# Substitutions in an antibody Fv against a ubiquitin Mut7-C domain-containing protein

The target is a bacterial ubiquitin Mut7-C domain-containing protein, possibly just one domain of it.

Target sequence: MINVTVKLSADLRRYRPALKIDESLPLSVPEETTLLELLSGILQIPAHAIAIPIVNGVKCKLNQKLAEGDQVAFWPPMAGG

Starting Fv, with heavy chain (HC) and light chain (LC) each numbered sequentially: VH: QVQLVQSGAEVKKPGSSVKVSCKASGGSANLGLLSWVRQAPGQGLEWMGWIIAIYGKTNYAQKFQGRVIITADESSNTAYMELNSLKSEDTAVYYCAKGVLLPDPSSGKYYFVPLAIWGQGTMVTVSS VL: DIVLTQTPLSLPVSLGDQASISCRSSQSLLSSDGNSDLHWYLQKPGQSPKLLIYKASTRLSGVPDRFSGSGSGTDFTLKISRVEAEDLGVYFCSQGPSILSLTFGAGTKLELK

Backbone model:
Amino acid sequence: MINVTVKLSADLRRYRPALKIDESLPLSVPEETTLLELLSGILQIPAHAIAIPIVNGVKCKLNQKLAEGDQVAFWPPMAGG
Amino acid sequence: QVQLVQSGAEVKKPGSSVKVSCKASGGSANLGLLSWVRQAPGQGLEWMGWIIAIYGKTNYAQKFQGRVIITADESSNTAYMELNSLKSEDTAVYYCAKGVLLPDPSSGKYYFVPLAIWGQGTMVTVSS
Amino acid sequence: DIVLTQTPLSLPVSLGDQASISCRSSQSLLSSDGNSDLHWYLQKPGQSPKLLIYKASTRLSGVPDRFSGSGSGTDFTLKISRVEAEDLGVYFCSQGPSILSLTFGAGTKLELK
């Protein structure tokens, strides 16, 4: 198991309604877990809901493997209207 | 609370295929990361693979690579496991099991347990 | 590859006995927060496995307190303080060394003498 924290920005908090603004979600997940597996497998958030995945302040791809202590943030697409 | 309900028992001939279904119901029922596990009569448990149901990405155990196909239909909250080129040694009970984030109040952390909720099992008999 | 070794494979008991089941991992399951990623399941006759204990010692809600898990790293124990008829069946330990695979012990059959 590796320990990570996840921040769901803007409208993504609708997938975790009890989560307060700026509150991080501390998780223990299996080794070799990718951002996609965390997002869609564990958190059950559709991949098309994400515009910008960030790990430790750096924009990343969903196939990136997580590491111990990673700070993960997910941002939705900007709405056009 | 979430329940996983599987399709009924099947009898198959060697060389054929079987497709077992697993439907989530109750509560905020989603499949999530859903695994298939089998148990031959009198034997232990053998993990076959998983699917990320809302995305469709799969991961198969090496033993089953090339013979197993796991799919999901998000609209019906149903996953499927298809096993091809059946042999007598494929006679087993086939289970689906879903992962759940379980809380630890002492730490405020959530732990992912991949096989937290199990279906009732589906007996597949491959007769010669 | 992590191997989980359960002992004994068969555990004959009388109702009311204390039972103790061992699971040993070929590699440490200890994470950086001090928890061990080991889970215990009971499979009653004719039923699917059911989760009893996760993270070595945390009982799932609704599991009776006569069940207790202990151990850390490589050596783990499940104890039943007073065996009841509903506790009979096969106990499995399990862990997932990564999201890419899951492993099980061979099981311990808890049965009447």
């Amino acid at each position: 198991m590796i320990n990570v924290t996840v921040k769901l920005s803007a409208d993504l908090r609708r997938y975790r309604p009890a989560l307060k603004i700026d509150e991080s979600l501390p998780l223990s997940v299996p080794e070799e877990t990718t951002l996609l597996e965390l997002l869609s497998g564990i958190l059950q958030i559709p991949a098309h809901a994400i515009a910008i995945p960030i790990v430790n302040g750096v924009k990343c791809k969903l196939n990136q493997k997580l590491a111990e202590g990673d700070q993960v943030a997910f941002w939705p697409p900007m709405a056009g209207g | 609370q979430v329940q996983l309900v599987q399709s009924g028992a099947e009898v198959k001939k060697p060389g054929s295929s079987v497709k077992v279904s697993c439907k989530a119901s109750g509560g905020s029922a989603n499949l999530g990361l859903l695994s298939w596990v089998r148990q031959a009569p009198g034997q232990g448990l053998e993990w076959m693979g998983w699917i990320i149901a809302i995305y469709g990405k799969t991961n198969y155990a090496q033993k089953f690579q090339g013979r197993v196909i796991i799919t999901a239909d998000e609209s019906s909250n149903t996953a499927y496991m298809e096993l091809n080129s059946l042999k007598s040694e494929d006679t087993a009970v086939y289970y689906c099991a879903k992962g759940v984030l379980l809380p630890d109040p002492s730490s405020g952390k959530y732990y992912f347990v991949p096989l937290a909720i199990w279906g009732q099992g589906t007996m597949v008999t491959v007769s010669s | 590859d992590i191997v989980l070794t359960q002992t004994p494979l068969s555990l004959p008991v009388s109702l009311g006995d204390q039972a103790s089941i061992s699971c040993r991992s070929s590699q440490s399951l200890l994470s950086s927060d001090g928890n061990s990623d080991l889970h215990w399941y009971l499979q009653k006759p004719g039923q699917s496995p059911k989760l009893l204990i996760y993270k070595a010692s945390t009982r799932l809600s609704g599991v009776p307190d006569r069940f207790s898990g202990s151990g850390s790293g490589t050596d783990f124990t499940l104890k039943i303080s007073r065996v009841e008829a509903e506790d009979l069946g096969v106990y499995f330990c399990s862990q997932g060394p990564s999201i890419l695979s899951l492993t099980f012990g061979a099981g311990t059959k808890l049965e009447l003498k």

All structures and effects on binding described here are computed predictions, not laboratory measurements.

Mutant 1. HC Gly108 to Thr is paired with LC Ile99 to Leu. The glycine grazes target Pro26, while the isoleucine rests against target Pro30, Glu32 and Glu37. The mutant is a predicted improvement and becomes the parent sequence. Thr108 still only grazes Pro26, and Leu99 keeps Pro30 and Glu37 but leaves Glu32, so the contacts do not explain the gain.

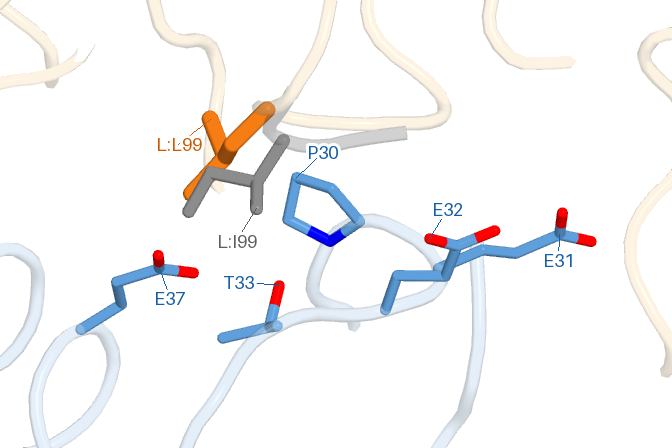
LC Ile99 to Leu near target Pro30, Glu32 and Glu37, with the old side chain gray, the new one orange and target residues blue. The close-ups each come from a single predicted structure, whose polar contacts are dashed; the text follows the consensus of the predictions, so the two can differ.

Mutant 2. HC Ile52 to Leu accompanies LC Ser31 to Asp. Ile52, in CDR-H2, lies across target helix residues Glu37, Ser40 and Gly41; Ser31 touches target Met1. With these substitutions, the binder is predicted to hold the target far less firmly. Asp31 keeps Met1, but Leu52 retains only Glu37. Moving the side chain's branch point may spoil the fit against the helix, though the aspartate could also contribute.

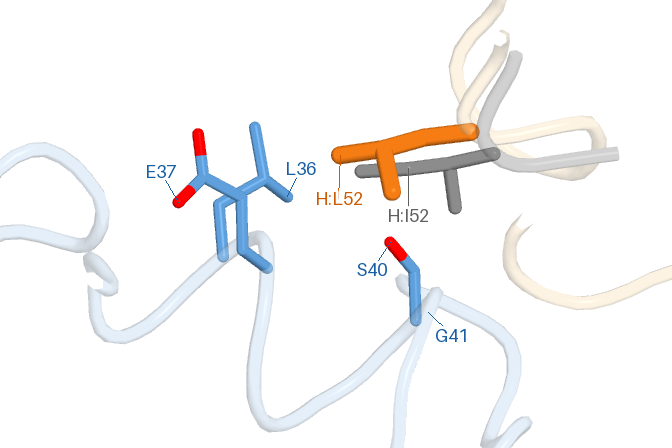
HC Ile52 to Leu beside target Leu36, Glu37, Ser40 and Gly41.

Mutant 3. HC Ile52 to Leu, at the same helix, now comes with LC Asp33 to Tyr, where the aspartate touches target Asn3. Modelled binding is much looser than for the parent sequence. Tyr33 keeps Asn3 and hydrogen-bonds to target Ser28, while Leu52 reaches target Leu36 but again loses Ser40 and Gly41. The repeat casts suspicion on leucine without isolating it.

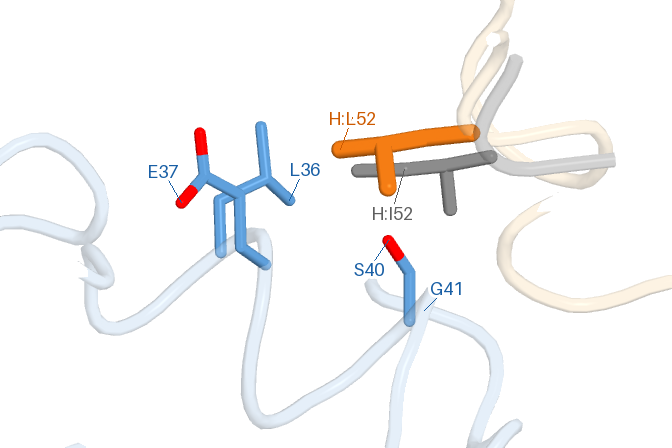
HC Ile52 to Leu with target Leu36, Glu37, Ser40 and Gly41.

Mutant 4. The substitutions are HC Leu33 to Thr and LC Asp37 to Tyr. Leu33 sits against target Gly41, joined to it by a backbone hydrogen bond, and Asp37 touches target Met1. The prediction is a large regression. No reliable bound arrangement emerges, leaving it open whether the shorter threonine or the bulkier tyrosine is responsible.

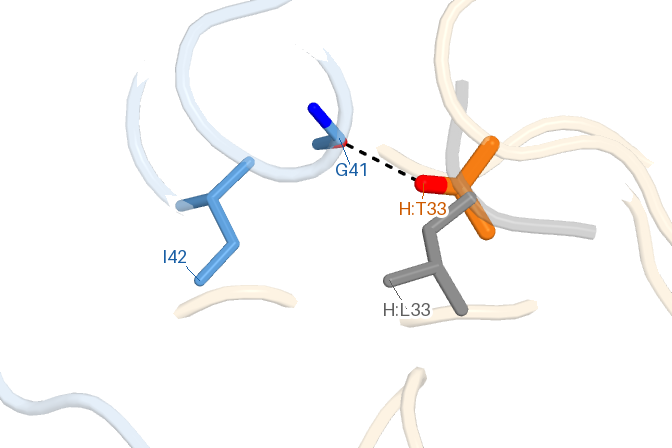
HC Leu33 to Thr near target Gly41 and Ile42.

Mutant 5. HC Tyr55 to Asp is combined with LC Ser98 to Asn. The tyrosine covers target Leu36 and Ala47; the serine brushes target Pro30 and Glu31. The binder is expected to hold the target less firmly. Its pose shifts, Asn98 finds no lasting contact, and Asp55 lies close to target Glu37. Trading an aromatic ring for like-charge repulsion is a plausible cause.

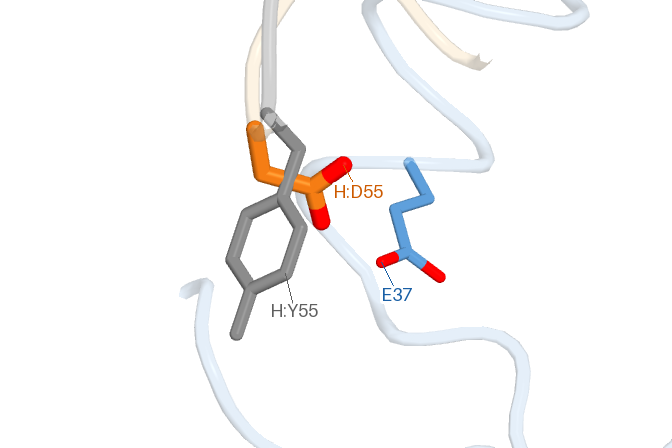
HC Tyr55 to Asp beside target Glu37, with the old binder superimposed on the new pose.

Mutant 6. HC Tyr55 to Phe removes the hydroxyl from the ring over target Leu36 and Ala47, and LC Asp33 to Ser shortens a side chain touching target Asn3. Predicted binding is looser than for the parent sequence. Phe55 preserves both contacts, whereas Ser33 hardly reaches Asn3. Either the missing hydroxyl or that diminished contact could matter.

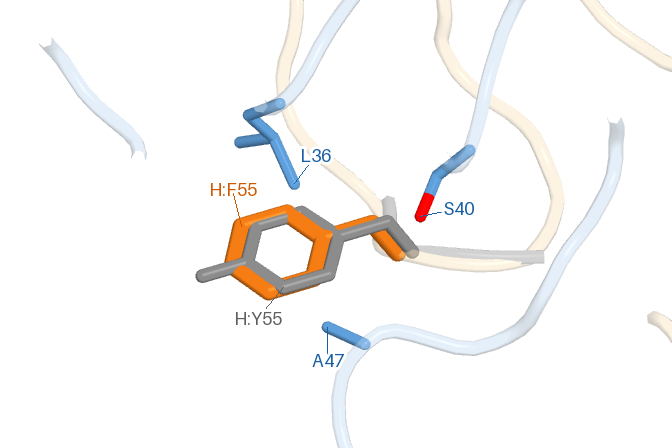
HC Tyr55 to Phe among target Leu36, Ser40 and Ala47.

Mutant 7. HC Leu33 to Ala trims the residue against target Gly41, while LC Ser32 to Gly removes a side chain from a residue hydrogen-bonded to target Asn3 and Glu68. The computed result is a large step backward. The model cannot place the binder with confidence. Nonpolar packing and polar anchoring may both suffer, and their effects cannot be separated.

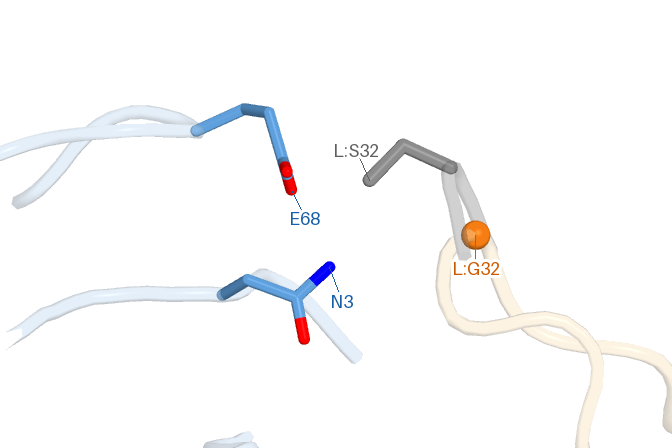
LC Ser32 to Gly near target Asn3 and Glu68.

Mutant 8. HC Leu101 to Met and HC Phe112 to Leu both alter CDR-H3. Leu101 contacts target Leu27 and Ile42; Phe112 contacts target Pro30 and Ile42 and pairs its backbone with target Ser28. The predicted hold is far weaker, with no dependable docking geometry. Both replacements are hydrophobic, which suggests this patch needs a particular shape as well as nonpolar character.

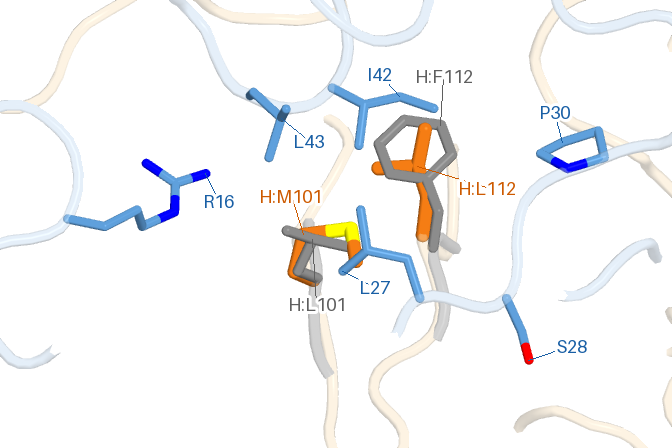
HC Leu101 to Met and HC Phe112 to Leu, overlaid on the earlier pose, near target Leu27, Ser28, Pro30 and Ile42.

Mutant 9. HC Ile52 to His is made alone, at the residue spanning target Glu37, Ser40 and Gly41. The model favors the parent sequence, with the mutant likely looser. His52 keeps only Glu37, while HC Leu33 loses its packing against Gly41 and HC Trp50 loses Glu37. A flat, polar ring probably fits this helix less well than compact isoleucine.

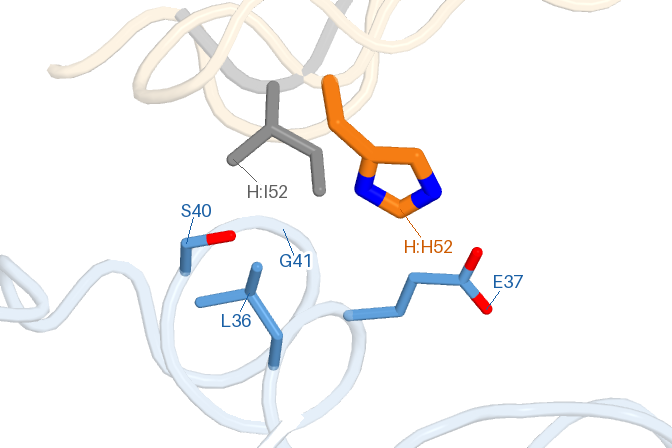
HC Ile52 to His beside target Leu36, Glu37, Ser40 and Gly41.

Mutant 10. HC Lys109 to Arg joins LC Ser31 to Trp. The lysine hydrogen-bonds to target Asn3 and touches target Pro26; the serine touches target Met1. This is a large predicted regression. Yet Arg109 spreads along the target strand, bonding to the backbones of Val4 and Leu27, and Trp31 adds target Glu31. LC Ser32 loses its bond to Asn3, but the contacts hardly explain so large a drop.

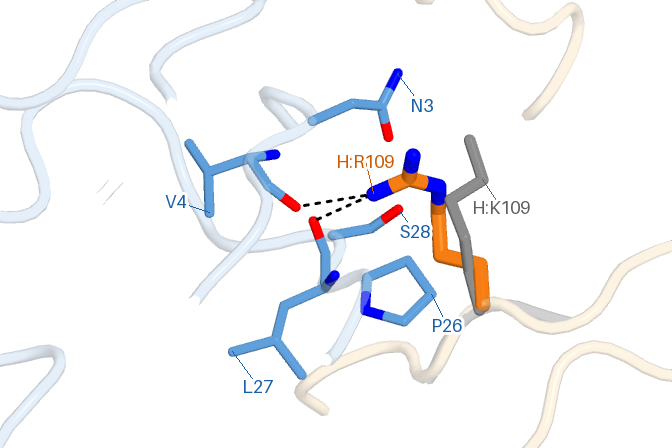
HC Lys109 to Arg near target Asn3, Val4, Pro26, Leu27 and Ser28.

Mutant 11. HC Ile54 to Ser comes with HC Phe112 to Tyr. Ile54 touches target Ser40, Gln44, Ile45 and Pro46, and Phe112 meets target Ser28, Pro30 and Ile42. The binder is predicted to hold more firmly, and both substitutions enter the parent sequence. Tyr112 preserves the ring's contacts, Ser54 keeps only Pro46, and HC Asn30 now bonds to the Gln44 backbone. The smaller serine may let that loop settle, though neither substitution is isolated.

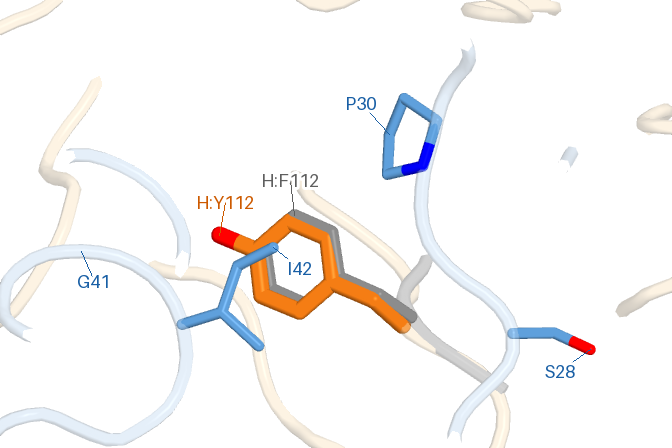
HC Phe112 to Tyr beside target Ser28, Pro30, Gly41 and Ile42.

Mutant 12. HC Leu115 to Gly is paired with LC Pro97 to Arg. Leu115 has no persistent target contact; Pro97, in CDR-L3, shares a backbone hydrogen bond with target Glu31. Computed binding is about on par with the parent sequence, which stays. Arg97 keeps that bond and adds packing and a salt bridge with Glu31, while Gly115 makes no steady contact either.

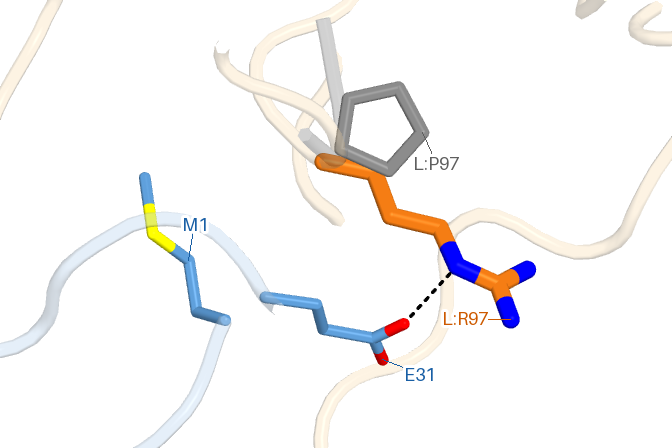
LC Pro97 to Arg near target Met1 and Glu31.

Mutant 13. LC Pro97 to Ala is made alone, at the residue backbone-bonded to target Glu31. The prediction shows essentially no change, and the proline stays. Ala97 keeps the bond, suggesting that the proline ring is not needed to position this backbone.

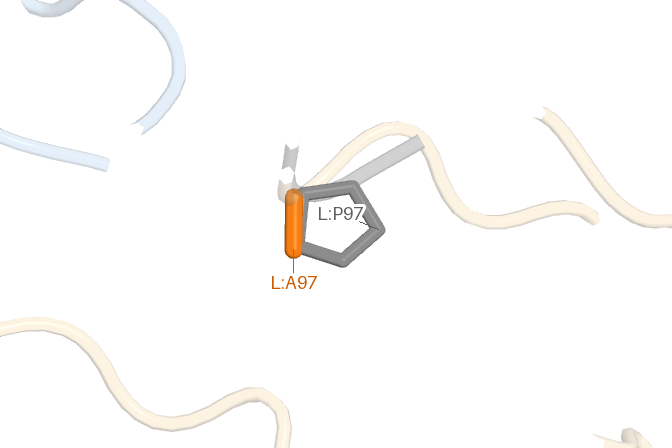
LC Pro97 to Ala, with no target residue near enough to draw.

Mutant 14. LC Pro97 to Arg is now made alone, again opposite target Glu31. The binder is predicted to hold more firmly, and this becomes the parent sequence. Arg97 keeps the backbone bond, lies along Glu31 and forms a salt bridge with it, a natural pairing for a long, positive side chain. By inference, HC Leu115 to Gly offset this benefit in mutant 12, perhaps by loosening CDR-H3.

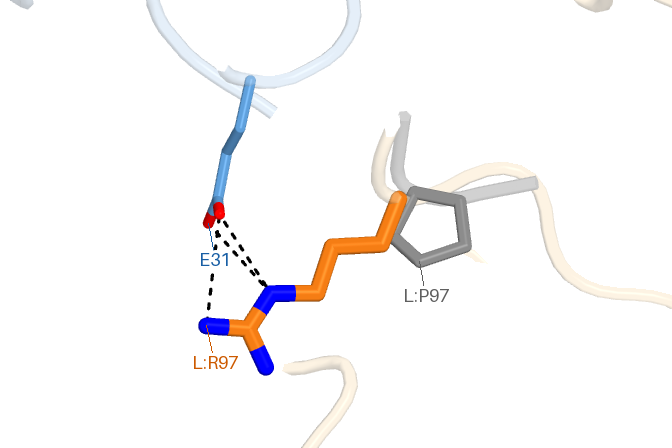
LC Pro97 to Arg beside target Glu31.

Mutant 15. HC Asn30 to Phe accompanies LC Arg97 to His. Asn30 touches target Gln44 and bonds to its backbone; Arg97 is salt-bridged to target Glu31. Modelled binding is about level with the parent sequence, which is retained. Both rings rest against the same partners, without the Gln44 bond or the salt bridge. Packing may compensate for the lost polar interactions.

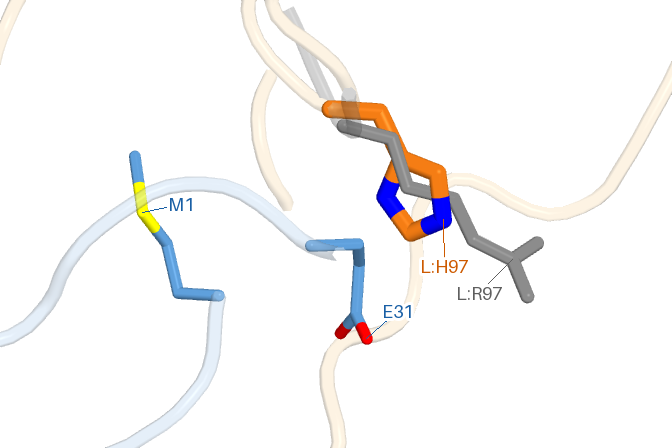
LC Arg97 to His near target Met1 and Glu31.

Mutant 16. LC Arg97 to Tyr alone replaces the charged partner of target Glu31. No real change is predicted, so arginine stays. Tyr97 keeps the backbone bond and the packing without a salt bridge. Given the alanine result, reaching Glu31 with a sizeable side chain may matter more than charge.

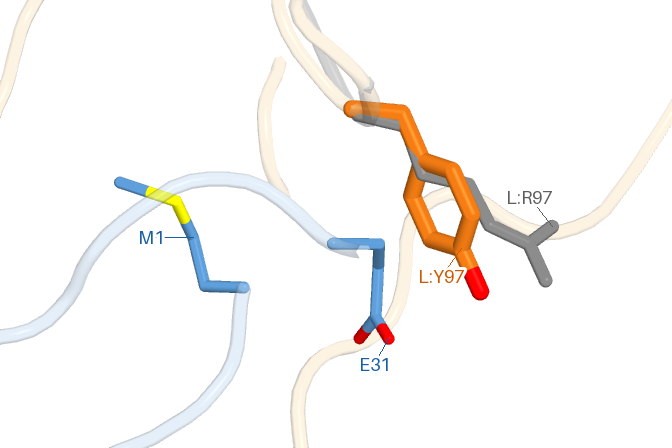
LC Arg97 to Tyr near target Met1 and Glu31.

Mutant 17. HC Gly32 to Val adds a side chain in CDR-H1, where the glycine skims target Ser40, Gly41 and Gln44. The binder is expected to hold less firmly. Val32 presses against Gln44, and HC Asn30 loses both its packing and its hydrogen bond there. Valine probably crowds its neighbor out, or restricts a backbone conformation that glycine allows.

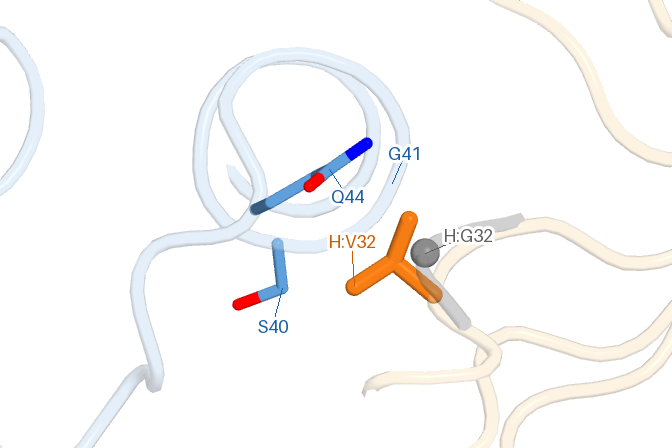
HC Gly32 to Val beside target Ser40, Gly41 and Gln44.

Mutant 18. HC Ser28 to Tyr is combined with HC Ile52 to Tyr. The serine has no steady target partner; the isoleucine now touches target Leu36, Glu37 and Ser40. Predicted binding is looser than for the parent sequence. Tyr28 reaches target Tyr15 and Tyr52 meets Glu37 and Gly41, but HC Leu33 loses Gly41 entirely and HC Asn30 loses its Gln44 bond. The added bulk may displace CDR-H1.

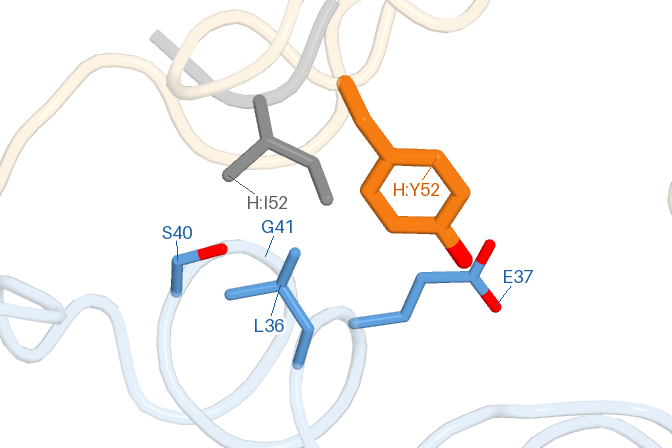
HC Ile52 to Tyr beside target Leu36, Glu37, Ser40 and Gly41.

The best design is mutant 14, predicted to bind far better than the start, with a confidently modelled interface. It carries HC Ile54 to Ser, Gly108 to Thr and Phe112 to Tyr, plus LC Pro97 to Arg and Ile99 to Leu.

Final sequence: VH: QVQLVQSGAEVKKPGSSVKVSCKASGGSANLGLLSWVRQAPGQGLEWMGWIIASYGKTNYAQKFQGRVIITADESSNTAYMELNSLKSEDTAVYYCAKGVLLPDPSSTKYYYVPLAIWGQGTMVTVSS VL: DIVLTQTPLSLPVSLGDQASISCRSSQSLLSSDGNSDLHWYLQKPGQSPKLLIYKASTRLSGVPDRFSGSGSGTDFTLKISRVEAEDLGVYFCSQGRSLLSLTFGAGTKLELK

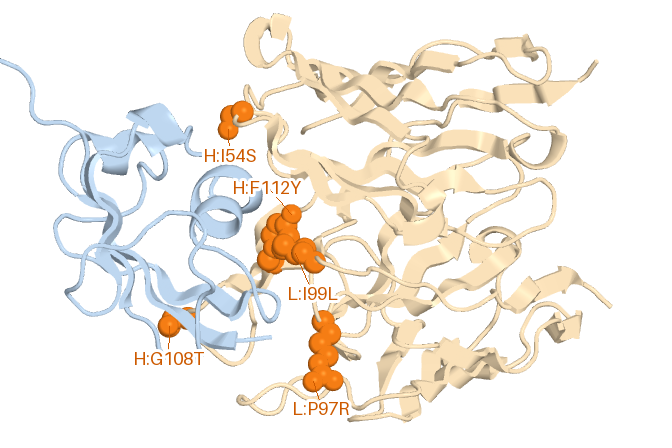
The final complex, with the target pale blue, the binder pale orange and side chains differing from the start as orange spheres.

The predictions favor a CDR-H3 that pairs its backbone, at HC Tyr110 and Tyr112, with target Pro26 and Ser28, and covers target Leu27, Pro30 and Ile42 with HC Leu101 and an aromatic ring at HC 112. Along the target helix from Leu36 to Gly41, they favor HC Leu33, the compact HC Ile52 and the HC Tyr55 ring, with glycine at HC 32 leaving room near target Gln44. On the light chain, they favor small polar residues facing target Met1, Asn3 and Glu68, and a side chain at LC 97 that reaches target Glu31, whether arginine or tyrosine.

They disfavor valine at HC 32 and histidine at HC 52. Paired substitutions also argue, less directly, against other replacements of HC Ile52, shortening HC Leu33, placing negative charge beside target Glu37 and adding bulk in CDR-L1. Additional contacts alone do not reliably improve predicted binding.